How a nanobody's side chains meet a helix, a loop and a strand on a DUF2533 family protein

The target is a DUF2533 family protein from Ammoniphilus, possibly one domain of it: MSVHHEISKKVNQTVSLVESYKNLDRKREQEISKVLEKAKNGEEYSVEAINKVTEEINQFALKHHLPTRKRVTKQMVLDLVSQN
The starting binder is a nanobody of 116 residues, numbered here straight along the chain: QVQLQESGGGLVQAGGSLRLSCAASGNISSITVMGWYRQAPGKEREFVAGISPSLTTYADSVKGRFTISRDNAKNTVYLQMNSLKPEDTAVYYCAAKLEYSASLYWGQGTQVTVSS

Predicted complex (target, then binder):
Amino acid sequence: MSVHHEISKKVNQTVSLVESYKNLDRKREQEISKVLEKAKNGEEYSVEAINKVTEEINQFALKHHLPTRKRVTKQMVLDLVSQN
Amino acid sequence: QVQLQESGGGLVQAGGSLRLSCAASGNISSITVMGWYRQAPGKEREFVAGISPSLTTYADSVKGRFTISRDNAKNTVYLQMNSLKPEDTAVYYCAAKLEYSASLYWGQGTQVTVSS
Repeated sequence: MSVHHEISKKVNQTVSLVESYKNLDRKREQEISKVLEKAKNGEEYSVEAINKVTEEINQFALKHHLPTRKRVTKQMVLDLVSQN
Repeated sequence: QVQLQESGGGLVQAGGSLRLSCAASGNISSITVMGWYRQAPGKEREFVAGISPSLTTYADSVKGRFTISRDNAKNTVYLQMNSLKPEDTAVYYCAAKLEYSASLYWGQGTQVTVSS
């Protein structure tokens, strides 16, 4: 097993981890956008779907030494909607 | 300003069981996820298990043998270790990540020794 092969394996593993983290972050952003649209329209909404993804990110962050994301509260949603 | 205190380590025969505990104190409302790492002599610390309010995660090497659980009233996380093998011998560390934290908080560690 060559040094080149070992370095290539480690780089591929790191890229895969970063892609997985970014995909979870995008999924969380999508869930936030859905909730913001409902809140802007005065519709009923829940933050549970957002925070399920937040937990997935935070589990991944613990395992791989990555940054965590903050849980979203209904008050945060209200604050964001009222800014515009 | 989170303190983590592990307990429950010891010497056990292969095939045996131990339960580790990690009590969290201080600014615990900022903790987003907790878990366990372990470090065998001459090796790097490796992830064992993690727990958040509705999810658990395990390293492949411990799936089906170890169970992580949480008692929210006591701010305590447990690691139930069954079917222990000599390769599980390590210092086990409780770990926590806070909101927006880049760093892990660590306990002092508790020794688990599995004899054949």

The site on the target runs from a helix through a loop into a short strand. The helix contributes K52, E55, E56, N58, Q59, L62 and K63, the loops H65, L66, P67 and R71, and the strand T68, R69 and K70. It is a mixed surface, with acidic residues at one end, a greasy patch around L62, and exposed backbone near T68. In the starting model, the binder's CDR2 lay along E55 and Q59. S52 and S54 hydrogen-bonded to E55, S52 and T57 hydrogen-bonded to Q59, and L55 packed against E55, E56 and Q59. V33, Y37 and F47 covered the region around L62, while CDR3 reached the loop and strand through K97, L98, E99 and Y100. All of these structures, and every effect on binding described below, were computed, and none has been tested at the bench.

The first variant carried K97R in CDR3. In the starting design, the K97 side chain packed against the target's A61, L62 and T68 and hydrogen-bonded to the backbone of L66. The K97R change was predicted to hurt binding, so the starting design remained the running best. The model gave no reliable placement for the variant, so its contacts can't be read. Arginine keeps lysine's positive charge, so the likelier problem was its bulkier head group.

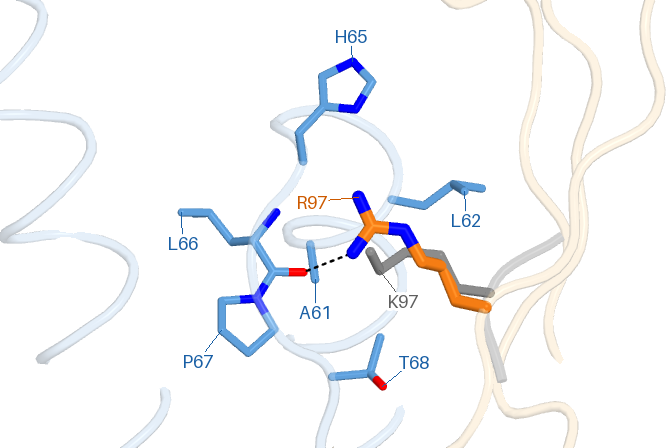
Close-up of K97R, with the old side chain in gray, the new one in orange, and the target's A61, L62, H65, L66, P67 and T68 in blue. Throughout, dashed lines are the polar contacts of just the one model drawn; the description keeps to bonds found in a majority of the models.

Next came S52Q in CDR2. S52 was a small residue that hydrogen-bonded to both E55 and Q59 of the target and packed on E55. So here's the deal with the S52Q variant: it was predicted to bind the target worse, and it was set aside. Q52 hydrogen-bonded to the backbone of E55 and packed on E55 and N58, but the bond to Q59 was gone. V33, Y37 and L55 each lost a packing contact as well. The longer side chain probably didn't fit without disturbing its neighbors.

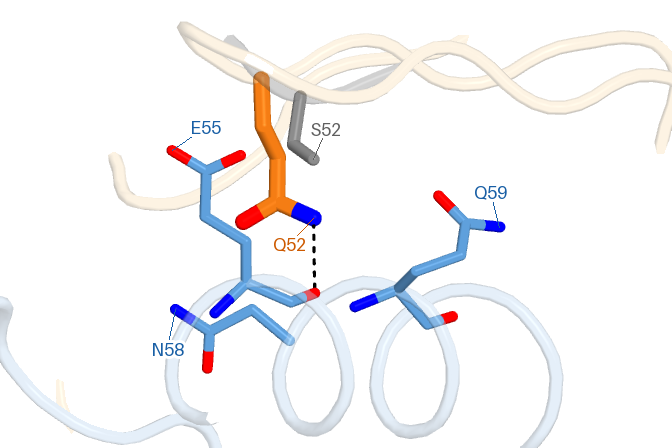
Close-up of S52Q, with the target's E55, N58 and Q59 drawn.

The T32V replacement was in CDR1, where T32 had only grazing contact with the target's N58, T68 and R69. In the computational ranking, T32V was predicted to strengthen binding, and it became the running best. V32 packed firmly on N58 and T68. Valine swaps threonine's hydroxyl for a methyl group, and the extra nonpolar surface probably suited a spot where the hydroxyl had made no hydrogen bond to the target.

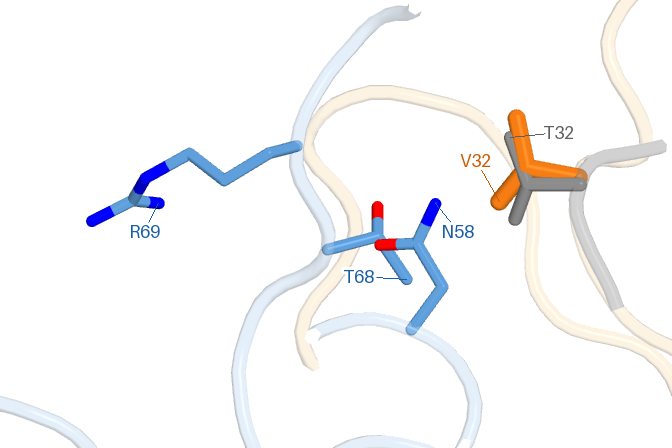
Close-up of T32V, with the target's N58, T68 and R69 drawn.

With V32 in place, a variant combined S54I, L98G and A102S. S54 hydrogen-bonded to the target's E55 through both its backbone and its side chain, L98 used its backbone to hydrogen-bond to T68, and A102 had no steady contact. In the presence of these three replacements, binding to the target was predicted to be diminished, and the running best stood. I54 kept the backbone bond and packed on K52 and E55, but it couldn't replace the side-chain bond to E55. G98 kept its backbone bond. Losing the serine hydroxyl beside an acidic residue is a plausible cause, though the three replacements were not separated here.

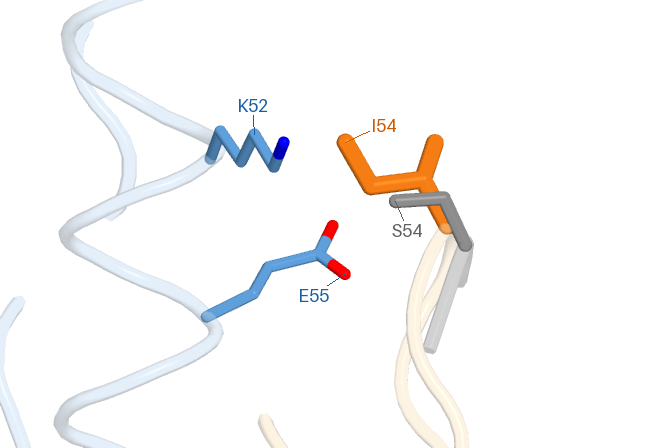
Close-up of S54I, with the target's K52 and E55 drawn.

Position 52 came up again with S52T, again starting from a serine bonded to E55 and Q59. The S52T change was predicted to help, and it joined V32 in the running best. T52 kept both hydrogen bonds and the packing on E55, and it added packing on Q59, while V33 gave up its own contact with Q59. Threonine is serine plus a methyl group, so the likely gain was a little nonpolar contact at no cost in polar bonds.

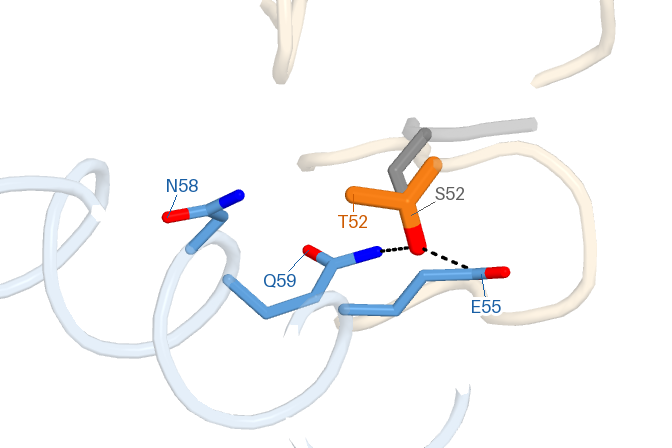
Close-up of S52T, with the target's E55, N58 and Q59 drawn.

The following variant held T52I, S54T and Y58F, all in CDR2. T52 and S54 were the residues hydrogen-bonding to E55, and Y58 had no steady contact with the target. So here's the deal with this trio: it was predicted to bind the target far worse, and it was dropped. The modeled complex was too uncertain to show new contacts. Isoleucine has no side-chain group that can hydrogen-bond, so T52I may have contributed, but the trio can't be divided on this evidence.

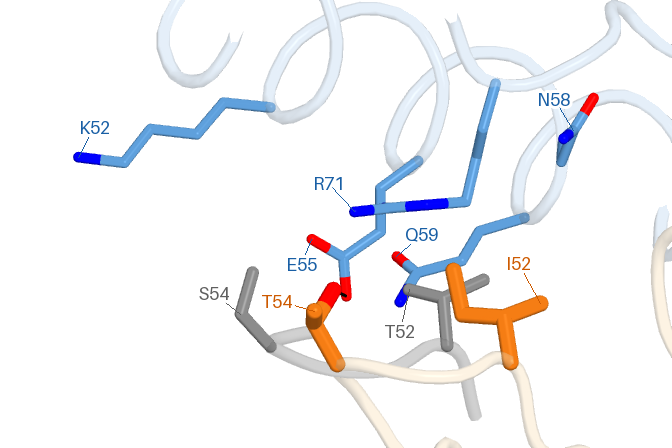
Close-up of T52I and S54T, with the target's K52, E55, N58, Q59 and R71 drawn.

A102S was then made alone, at a CDR3 position with no steady contact to the target. In the computational ranking, A102S was predicted to leave binding essentially unchanged, and it was not carried forward. S102 made no steady contact either, which fits the result. It also makes A102S an unlikely source of the loss seen when it was combined with S54I and L98G.

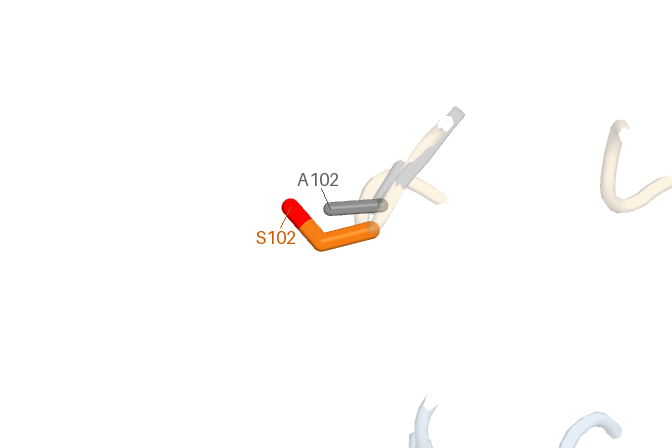
Close-up of A102S, where no target residue is close enough to be drawn.

A broader variant joined G50I and L55V in CDR2 with Y100R in CDR3. G50 lightly touched the target's Q59 and L62. L55 packed on E55 and E56 and used its backbone to hydrogen-bond to E55 and Q59. Y100 packed on K70. In the presence of all three, binding was predicted to be greatly diminished, and the running best was kept. No dependable pose emerged. Y100R would place a positive charge near K70, and G50I would add bulk where there had been none, but either could be only part of the story.

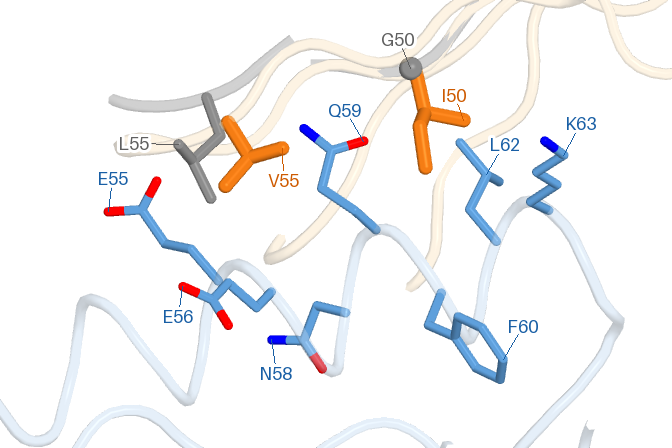
Close-up of L55V and G50I, with the variant laid onto the earlier design's pose and the target's E55, E56, N58, Q59, F60, L62 and K63 drawn.

Another trio was V33T, G50L and S101L. V33 packed on the target's N58 and L62, G50 sat lightly against Q59 and L62, and S101 brushed T68. The combined change was predicted to hurt badly, and the running best did not move. Again the model couldn't settle on a pose. V33T trades a nonpolar side chain for a more polar one beside L62, while G50L adds bulk at a glycine. Their shares remain unknown.

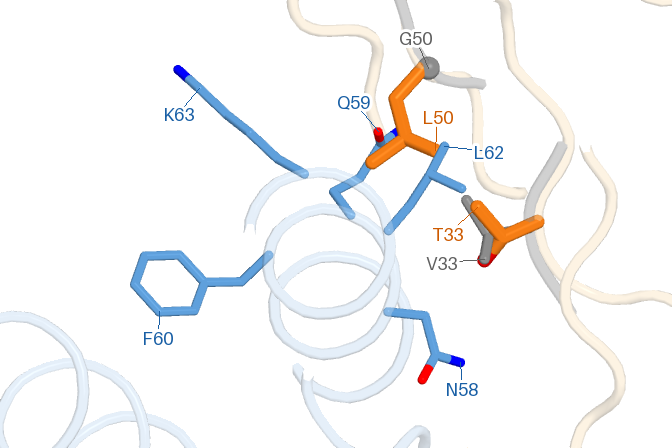
Close-up of V33T and G50L, with the variant laid onto the earlier design's pose and the target's N58, Q59, F60, L62 and K63 drawn.

K97T returned to the position where arginine had been tried. In the running best, K97 still packed on the target's A61, L62 and T68, but its bond to L66 was no longer present. So here's the deal with the K97T variant: it was predicted to bind the target about the same, so K97 stayed for the time being. T97 kept only the packing on T68. In exchange, Y100 formed a backbone-to-backbone hydrogen bond with T68, and A102 packed on L66 and P67, while Y37 lost its packing on H65. The gains and losses apparently came close to canceling.

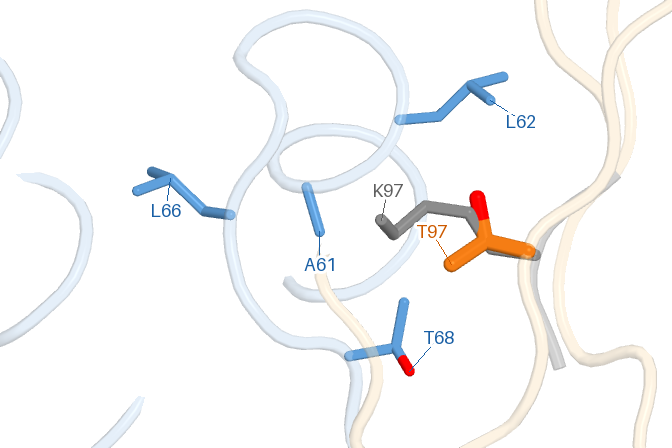
Close-up of K97T, with the target's A61, L62, L66 and T68 drawn.

L55M tested another nonpolar side chain in CDR2, where L55 packed on the target's E55 and E56. In the computational ranking, L55M was predicted to leave binding about as it was, and leucine was retained. M55 kept those contacts and both backbone hydrogen bonds, and it also reached K52. Methionine is similar to leucine in size and greasiness, which probably explains the small effect.

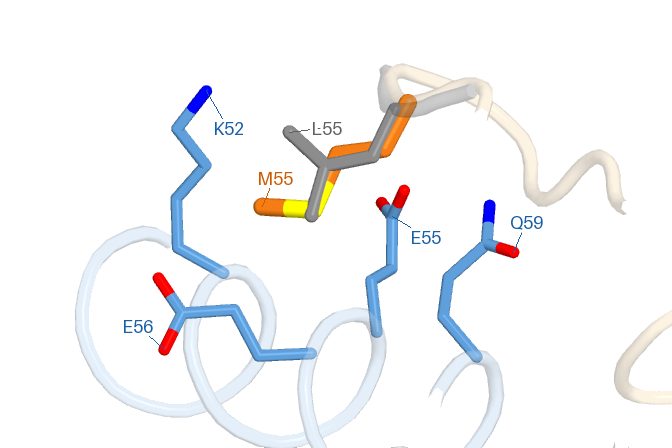
Close-up of L55M, with the target's K52, E55, E56 and Q59 drawn.

G35P, Y100W and S101W were made together. G35 lay lightly against the target's L62, Y100 packed on K70, and S101 brushed T68. In the presence of this set, binding was predicted to be much weaker, and it was not kept. The pose was too uncertain to interpret. Two tryptophans side by side add a great deal of bulk near the strand, and proline is rigid, so crowding or a distorted loop is possible, but no single replacement can be blamed.

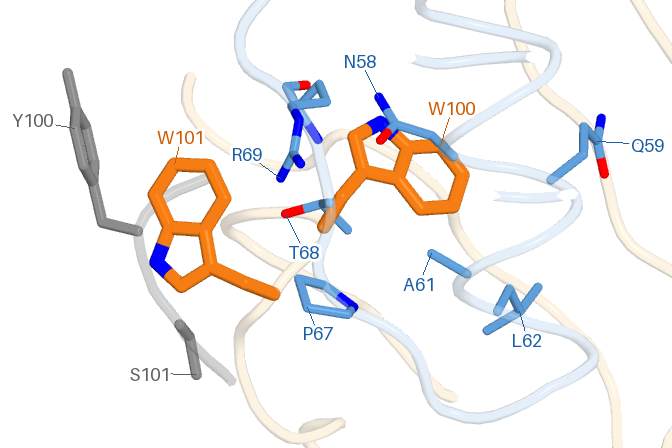
Close-up of Y100W and S101W, with the variant laid onto the earlier design's pose and the target's N58, Q59, A61, L62, P67, T68 and R69 drawn.

I51T was a single replacement in CDR2, at a residue that only grazed the target's Q59. The I51T change was predicted to hurt, and I51 stayed. T51 grazed Q59 just as before, but nearby T57 lost its packing on Q59. The more polar threonine may have supported the loop less well from within the binder. The direct contacts alone don't account for the loss.

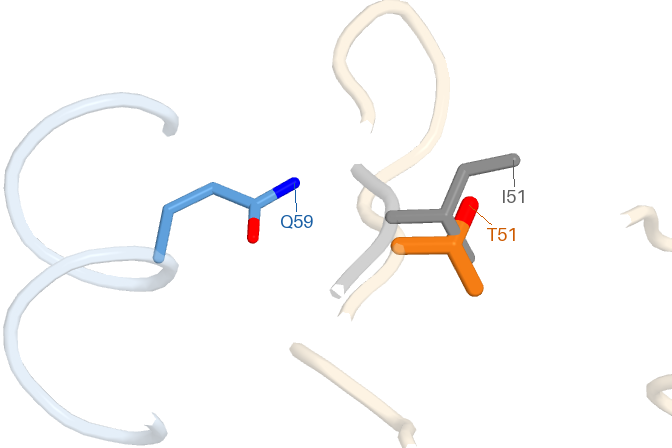
Close-up of I51T, with the target's Q59 drawn.

T52D, L98N and S101N came next as a set. T52 hydrogen-bonded to the target's E55 and Q59, L98 bonded to T68 through its backbone, and S101 brushed T68. So here's the deal with this set: it was predicted to bind the target far worse, and it was rejected. D52 still packed on E55 and Q59, but it lost both hydrogen bonds and put a negative charge close to the negative E55. N98 and N101 touched T68 much as before, though Y100 lost its packing on K70. Charge repulsion at position 52 is the most obvious suspect, though not an isolated one.

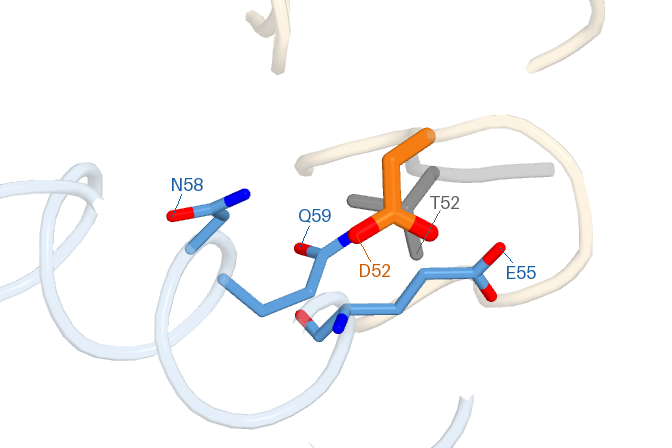
Close-up of T52D, with the target's E55, N58 and Q59 drawn.

Then S30R, K97T and L104P were combined. S30 had no steady contact with the target, K97 packed on A61, L62 and T68, and L104 lightly touched L62 and H65. In the computational ranking, the combination was predicted to strengthen binding, and all three replacements entered the running best. T97 packed on T68, Y37 gained packing on L62, Y100 formed its backbone-to-backbone bond with T68, and A102 packed on L66. R30 and P104 made no steady contact themselves. Since K97T alone had changed little, the gain probably depended on S30R, L104P or the combination, and the contacts don't say which.

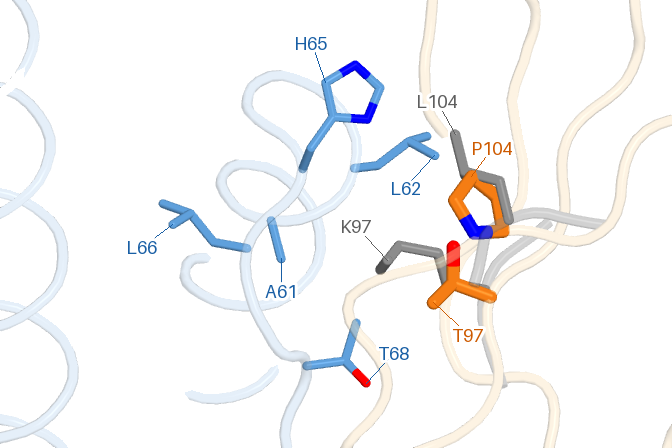
Close-up of K97T and L104P, with the target's A61, L62, H65, L66 and T68 drawn.

G50Y put a large aromatic side chain at the glycine that sat lightly against the target's Q59 and L62. In the presence of G50Y, binding was predicted to be greatly diminished, and G50 was kept. The model had no trustworthy pose to offer. Because this was a single replacement, the loss belongs to it, and the likely reason is that tyrosine was too big for the space.

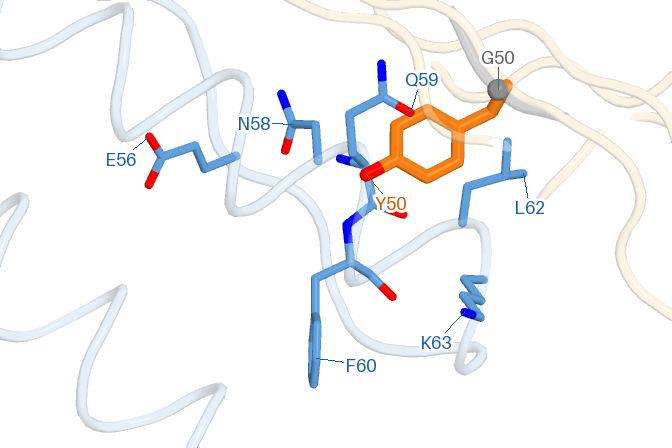
Close-up of G50Y, with the variant laid onto the earlier design's pose and the target's E56, N58, Q59, F60, L62 and K63 drawn.

A further variant held G35Y, I51F and T97Y. G35 and I51 only grazed the target, at L62 and Q59 respectively, and T97 packed on T68. Together these changes were predicted to hurt severely, and the running best was left as it was. No clear pose came out of the model. All three new side chains are large and aromatic, so crowding is the natural guess, with no way to tell which mattered most.

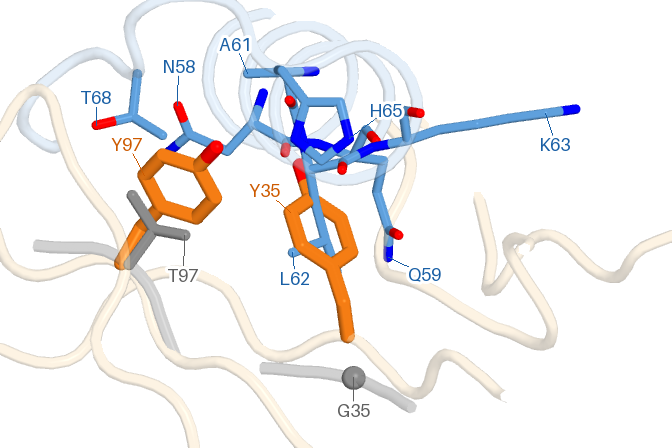
Close-up of G35Y and T97Y, with the variant laid onto the earlier design's pose and the target's N58, Q59, A61, L62, K63, H65 and T68 drawn.

That left the design with S30R, T32V, S52T, K97T and L104P as the overall best, predicted to bind far better than the starting nanobody: QVQLQESGGGLVQAGGSLRLSCAASGNISRIVVMGWYRQAPGKEREFVAGITPSLTTYADSVKGRFTISRDNAKNTVYLQMNSLKPEDTAVYYCAATLEYSASPYWGQGTQVTVSS

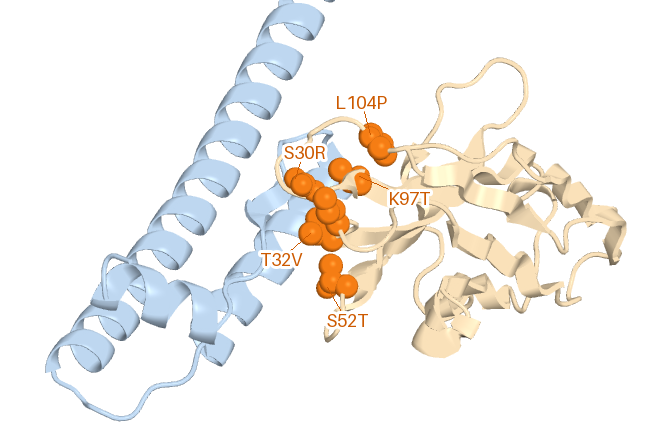
The whole final complex, with the target in pale blue, the binder in pale orange, and the side chains that differ from the start shown as orange spheres.

Taken together, the predictions favor a binder that meets the target's E55 and Q59 with small hydroxyl side chains. At position 52, threonine did best and serine served, while glutamine was worse. Isoleucine and aspartate appeared only in groups that failed, but their lack of a hydrogen-bonding group and their negative charge, respectively, are good reasons for caution. Serine at 54 is worth keeping for its bonds to E55, although its replacements were never tested alone. Position 55 wants a flexible nonpolar side chain, and leucine and methionine looked equivalent.

Around N58, L62 and T68, the predictions favor nonpolar side chains, with valine at 32 and 33, and the unchanged Y37 and F47 covering L62 and its neighbors. G50 should stay small, since tyrosine alone was very costly there. G35 is probably best left alone too, though it was changed only in groups. I51 seems to matter despite barely touching the target. At the strand, binder backbone near 98 to 101 pairs with T68, Y100 packs on R69 and K70, and E99 offers K70 an opposite charge. Position 97 accepted lysine or threonine but not arginine, and bulky replacements nearby always came in groups that failed. The main things to avoid are added bulk in tight spots, negative charge facing E55, and the loss of hydrogen bonds to E55 and Q59.